The target is the Activator of Hsp90 ATPase homologue 1/2-like C-terminal domain-containing protein from Hyphomicrobiales.

Target sequence: MTIHQEVHFKGTPKDIYDLLLNSARFQAMTGGRSAHISTHEGGEVSMFGGDIEARNVELVPNRRIVQTWRSRAWPEGIFSIVRFELQADGTGTRLVFDQNGYPQATHHMLEDGWQKMYWGPMNHALKHH

Starting nanobody, numbered sequentially along the chain: EVQLVESGGGLVQPGGSLTLSCAASGFSIFFYSMAWYRQAPGKKRELVAGIPLFAGPHYMDSVKGRFTISRDNAKNSVYLQMNSLRAEDTAVYYCATKIKTRLENLLTPEAYNLWGQGTLVTVSS

Structure prediction before any mutation:
Amino acid sequence: MTIHQEVHFKGTPKDIYDLLLNSARFQAMTGGRSAHISTHEGGEVSMFGGDIEARNVELVPNRRIVQTWRSRAWPEGIFSIVRFELQADGTGTRLVFDQNGYPQATHHMLEDGWQKMYWGPMNHALKHH
Amino acid sequence: EVQLVESGGGLVQPGGSLTLSCAASGFSIFFYSMAWYRQAPGKKRELVAGIPLFAGPHYMDSVKGRFTISRDNAKNSVYLQMNSLRAEDTAVYYCATKIKTRLENLLTPEAYNLWGQGTLVTVSS
């Protein structure tokens, strides 16, 4: 099974890219859970206080982020690949998200989790006040 | 003030059931992994069940199939449904989560560091 989601945001591709890769911004939008996010390809990523681990695979500024991505609750050695594609859409951005390689039993939790833990908080952060 | 408060403990016969509740205040549990621990007299505190982010609940082996952990983000609460209770389940049960901690290694996961006061479960005939 794979996950494919498309989400529209009022912010620019740069705004979205920064929310996903700026440690302070990511931490703020996720309720203050610690985030330490490398801005380099091959760099390590820790999010949600270390509950989520990732590594940057490909970074195309303001256009694409590809990471290995896993919950620490998954079996050791199991990770997924996530891809965030950003397309300008008028004054906003269309984010095309794909995830593969996650444990099959977590599919529905991940589908809901991206909506609630990423897209919702990101949309809230972009409205700012 | 950030707080977890457990309730629902009591005296129950073997084979009985109890539902424990954990109400959080001063923060939203929305972005947090939540867990139940227990401590019997003279024993170390042990993990009973957890609800991690982006994964299903997990349980210690001796409670699998008997206990169910759940969360209700709208009520800011976590629950532990305990069925088919046994004498060895007698303990003080604690709700716990990870609140921001001092990190010496950025790759080290945060440890559970916020605990409730506990609720006593006694299983006795």

All structures and binding effects described here are computed predictions, not laboratory measurements.

Round 1 combines F31T, L53E and L103T. The binder's Phe31, in CDR1, rests against target Thr30, Gly31, Arg33, Phe48, Met117 and Pro121. Leu53, in CDR2, also meets Phe48 and Met117, while Leu103, in CDR3, has no consistent partner. The trio is flagged for a large predicted loss of affinity, and the starting design remains the incumbent, the best so far. No reliable binding geometry emerges. Shrinking one hydrophobic side chain and charging another probably disrupts their shared patch, though the mutations cannot be judged separately.

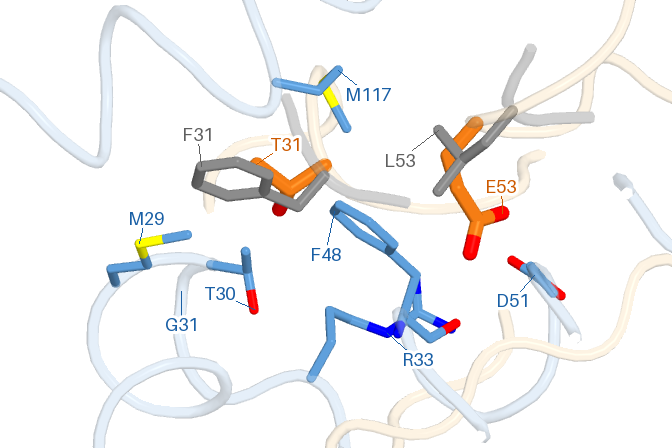
F31T and L53E overlaid on the earlier pose near target Arg33, Phe48 and Met117, with old side chains gray, new ones orange and target residues blue. The close-ups each come from a single predicted structure, whose polar contacts are dashed; some don't hold up in repeat predictions, and the text doesn't count them.

Round 2 makes Y32H in CDR1, where the tyrosine lies against target Arg33. This mutation is expected to strengthen the complex, and it is carried forward. His32 keeps the same partner, while binder Phe31 stops packing against Arg33 and binder Pro109 leaves target Arg72. The smaller ring may fit better beside the arginine, but the contacts offer no clear explanation.

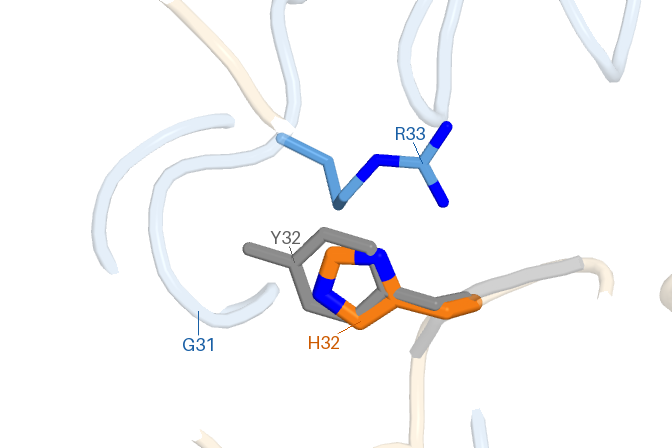
Y32H beside target Gly31 and Arg33.

Round 3 alters CDR3 with K98A, E104Y and L107S. In the incumbent, Lys98 forms a salt bridge with target Asp51, Glu104 has no regular contact, and Leu107 leans on target His36. The variant is predicted to associate less readily than the incumbent and is dropped. Ala98 and Tyr104 only graze target Arg33 and Arg72, respectively, and Ser107 finds no lasting partner. Binder Glu110 also loses its salt bridge to Arg33. The missing charge pairs and leucine packing could each contribute.

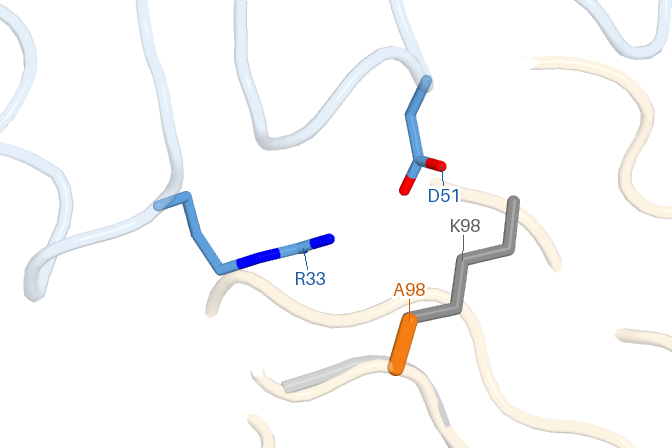
K98A with target Arg33 and Asp51.

Round 4 tests N105S, at a CDR3 position with no stable hold on the target. Once it is made, the modelled interaction is about as strong as before, so the incumbent stays. Serine likewise makes no steady contact. The backbone hydrogen bond between binder Phe54 and target Trp74 disappears, which suggests that this bond matters little.

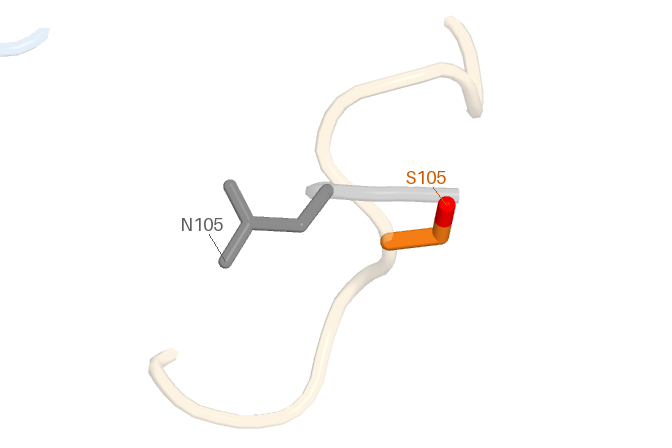
N105S, with no target residue near enough to be drawn.

Round 5 introduces K98D, reversing the charge of the binder residue paired with target Asp51. Swap in aspartate and the nanobody ends up a far weaker binder in the prediction, so lysine stays. Asp98 merely brushes target Arg33 and Gly49, and binder Glu110 loses its salt bridge to Arg33 and its hydrogen bond to the backbone of target Ser34. Attraction to Asp51 has probably become repulsion.

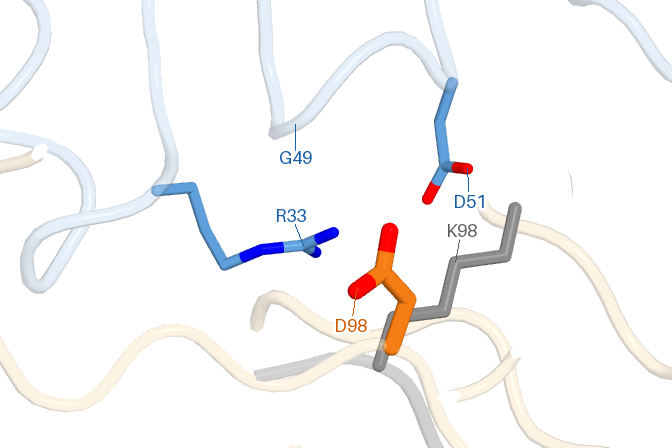
K98D among target Arg33, Gly49 and Asp51.

Round 6 replaces the same salt-bridging lysine with a short, neutral amide, K98N. Assessed against the target, this variant shows a computed loss in affinity and is set aside. Asn98 scarcely reaches target Arg33 and does not engage Asp51, while binder Leu53 and Phe54 lose their backbone hydrogen bonds to target Ser71 and Trp74. The penalty is milder than with aspartate, consistent with removing an attraction without adding a repulsion.

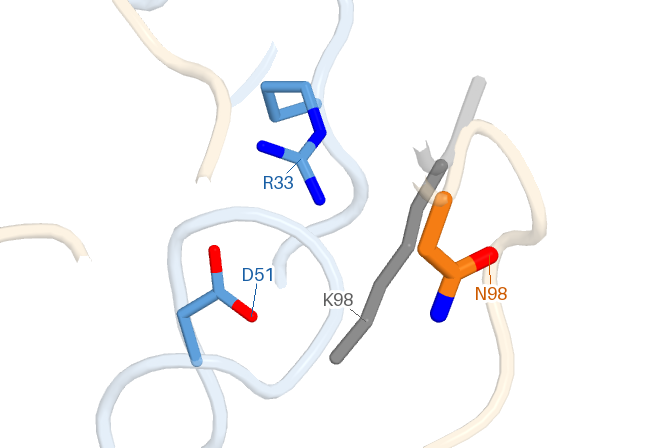
K98N near target Arg33 and Asp51.

Round 7 joins the reversion H32Y with F54V and E110Y. Binder His32 lies against target Arg33. Phe54, in CDR2, nestles among target Phe48, Ile52, Trp69, Leu110, Gly113, Met117 and Tyr118, a pocket built from strand, helix and loop. Glu110, in CDR3, bonds with target Arg33, Ser34 and Gly49. The prediction flags a severe loss of affinity, and the incumbent stands. The variant cannot be placed on the target with confidence. Valine is plausibly too small for the pocket, but the other mutations may share the blame.

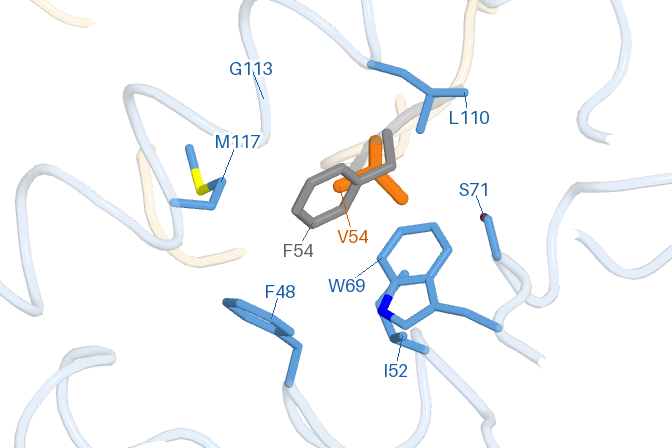
F54V overlaid on the earlier pose among target Phe48, Ile52, Trp69, Leu110 and Met117.

Round 8 changes only that pocket-filling phenylalanine, with F54R. The mutation is expected to weaken the complex greatly and is discarded. Again, no dependable bound arrangement appears. Arginine has ample size, so the likely problem is burying a charge among aromatic and aliphatic side chains that suit a phenyl ring.

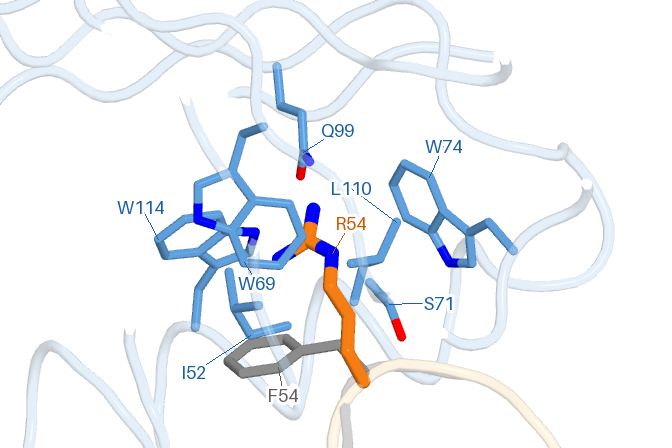
F54R overlaid on the earlier pose near target Ile52, Trp69, Trp74, Leu110 and Trp114.

Round 9 returns to the binder's partner for target Asp51 with K98Q. This variant is predicted to associate about as readily as the incumbent, which keeps its place. The binder shifts, and Gln98 hydrogen-bonds to target Arg33, while binder Glu110 loses its salt bridge to that arginine. Glutamine is longer than asparagine, and its reach may supply an alternative polar contact that offsets losing Asp51.

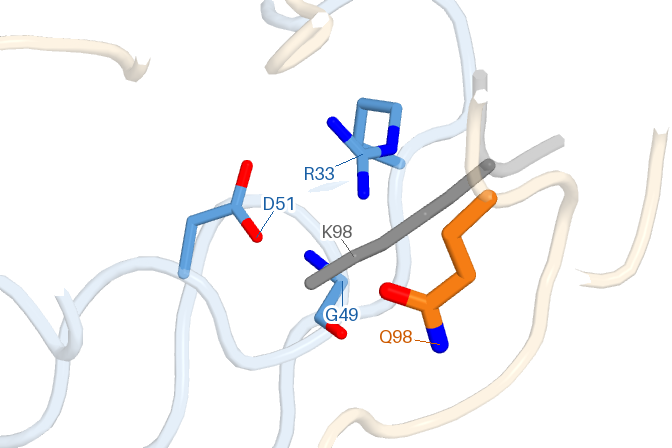
K98Q with target Arg33, Gly49 and Asp51.

Round 10 makes F31I. The incumbent's ring spans target loop residues Thr30, Gly31 and Phe48 and helical residues Met117 and Pro121. With isoleucine in place, the modelled interaction is undermined, and the mutation is not kept. Ile31 retains the backbone hydrogen bond to target Arg33 but packs only against Met117, and binder Phe54 loses contact with target Phe48 and Tyr118. A branched aliphatic group apparently cannot cover this surface as a broad ring does.

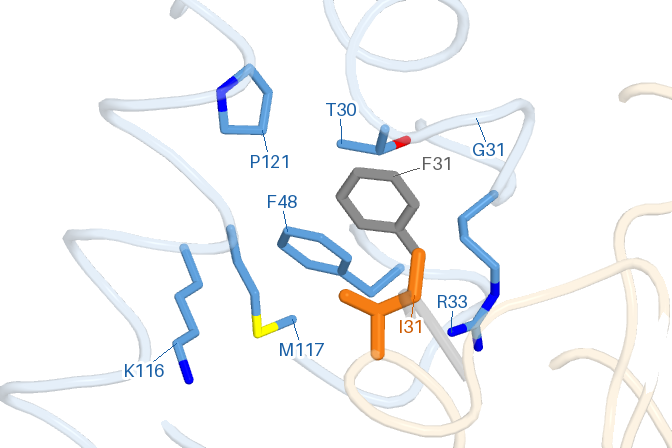
F31I facing target Thr30, Gly31, Arg33, Phe48, Met117 and Pro121.

Round 11 combines F30K, F31Y and N105S. Binder Phe30, in CDR1, touches target Lys116 and Met117, Phe31 covers the surface just described, and Asn105 has no steady partner. Swap in all three and the design is predicted to be a stronger binder, becoming the new incumbent. Lys30 still meets Met117, Tyr31 keeps the old ring's contacts and adds packing against target Arg33, and Ser105 skims target Arg72.

The pose also shifts. Binder His32 and Lys98 gain hydrogen bonds to Arg33, and Phe54 reaches target Trp114, while the CDR2 backbone bonds to Ser71 and Trp74 and the Glu110 salt bridge are lost. Tyrosine may suit a hydrophobic patch with a polar rim, but no single mutation can be credited; N105S alone makes little difference in round 4.

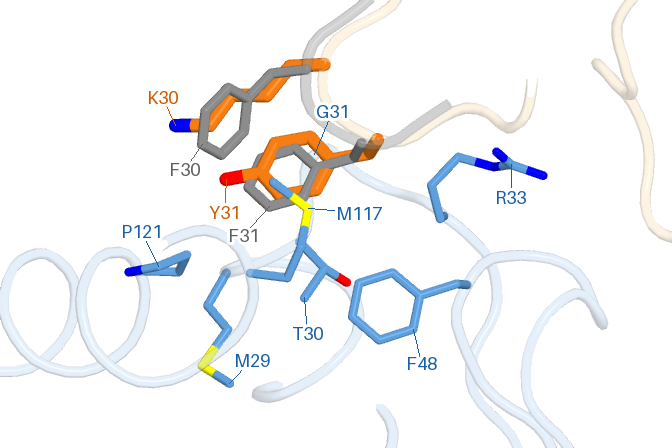
F31Y and F30K near target Thr30, Arg33, Phe48, Met117 and Pro121.

Round 12 tests L107Y in CDR3, where the leucine now makes only glancing contact with target Ala73. For this variant the calculation gives a loss in affinity, so leucine remains. Tyr107 finds no consistent partner, and the binder moves. It regains the CDR2 backbone bonds but loses Tyr31's packing against target Arg33, His32's hydrogen bond to that residue, and Phe54's contact with target Trp114. The larger side chain seems to act indirectly, by changing how the binder sits.

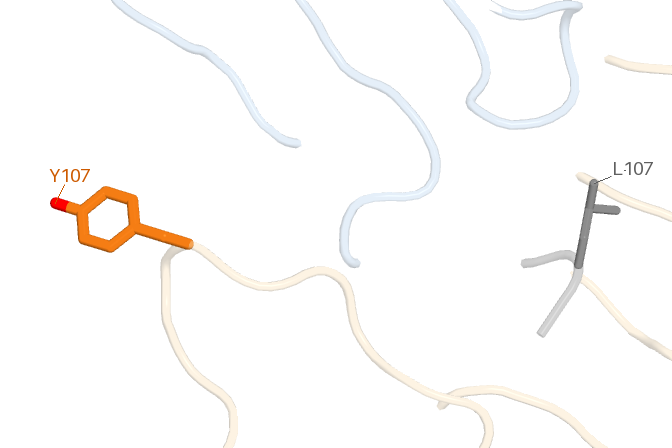
L107Y with the old binder overlaid on the new pose and no target residue close enough to be drawn.

Round 13 makes A55Y in CDR2. The alanine lies at the edge of contact with target Ser71, Ala73, Trp74, Thr106 and Met109. The mutation is flagged for a large predicted drop in affinity and is rejected. No convincing pose is found. With so many neighbours around a methyl group, a tyrosine ring probably lacks room and may keep the adjacent Phe54 out of its pocket.

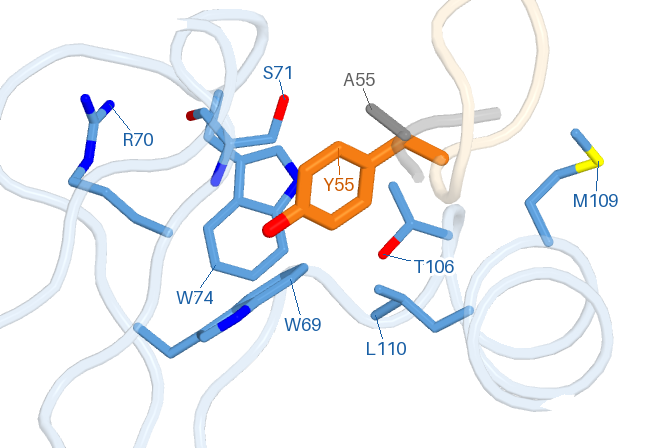
A55Y overlaid on the earlier pose among target Ser71, Trp74, Thr106 and Met109.

Round 14 introduces P52F, also in CDR2, where the proline sits against target Ala73. This mutation is expected to strengthen the complex, and the variant becomes the incumbent. Phe52 keeps the same partner, while binder His32 loses its hydrogen bond to target Arg33. Fuller coverage of Ala73 or a less constrained backbone might help, but the contacts alone do not account for the gain.

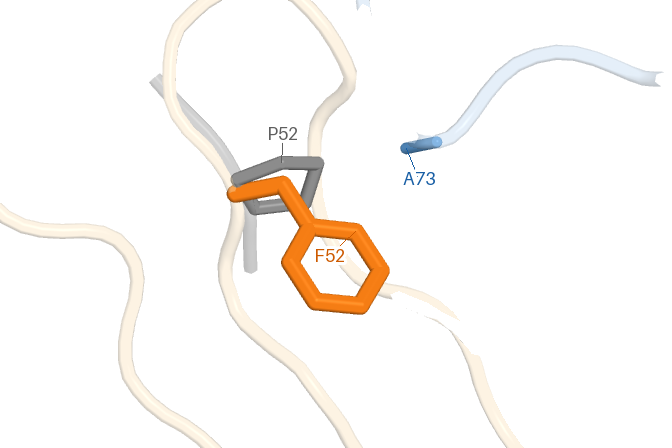
P52F beside target Ala73.

Round 15 tests S33T in CDR1, where the binder's serine hydrogen-bonds to target Asp51. Once threonine is introduced, the predicted interaction is weakened, so serine stays. Thr33 preserves the bond, and binder Leu53 gains contact with Asp51. No lost contact explains the result, although the extra methyl group may crowd a tight polar site.

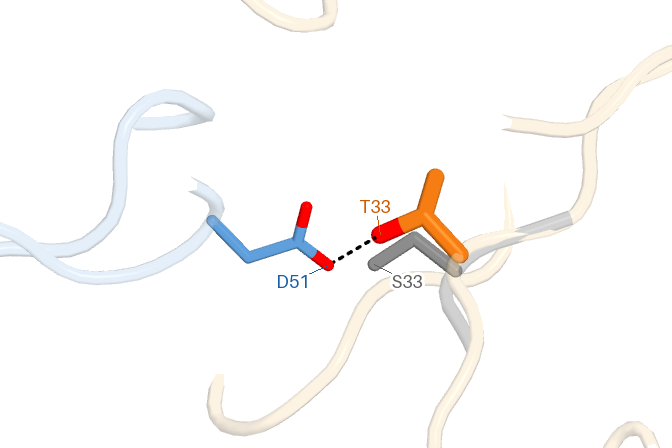
S33T beside target Asp51.

The best design overall comes from round 14. It carries F30K, F31Y, Y32H, P52F and N105S, and is predicted to bind far better than the starting nanobody, with a confidently modelled interface.

Final sequence: EVQLVESGGGLVQPGGSLTLSCAASGFSIKYHSMAWYRQAPGKKRELVAGIFLFAGPHYMDSVKGRFTISRDNAKNSVYLQMNSLRAEDTAVYYCATKIKTRLESLLTPEAYNLWGQGTLVTVSS

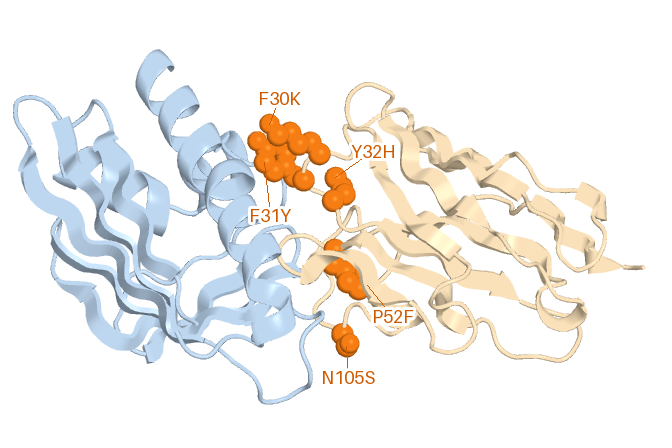
The final complex, with the target pale blue, the binder pale orange and side chains that differ from the start shown as orange spheres.

Against this target, the predictions favor two aromatic anchors. Binder Phe54 fills the pocket that includes target Ile52, Trp69, Leu110, Trp114 and Tyr118, while a ring at binder position 31 covers the surface between target Thr30 and Pro121. Leu53 supports them against target Phe48. Nearby, the binder does better with histidine at 32 against target Arg33 and phenylalanine at 52 against target Ala73.

Target Asp51 is best served by a small serine at binder position 33 and a lysine at 98, although glutamine at 98 does about as well with a different partner. In the final model, CDR3 residues Thr101, Arg102, Leu103, Ser105 and Leu106 also line the target loops around Gly49 and Arg72, often through backbone hydrogen bonds, so their side-chain preferences are less clear.

The predictions disfavor a charge in the Phe54 pocket, a nonaromatic residue at 31, a short or especially an acidic one at 98, and added bulk at 33, 55 or 107. Preserving the aromatic packing appears to matter more than keeping every hydrogen bond.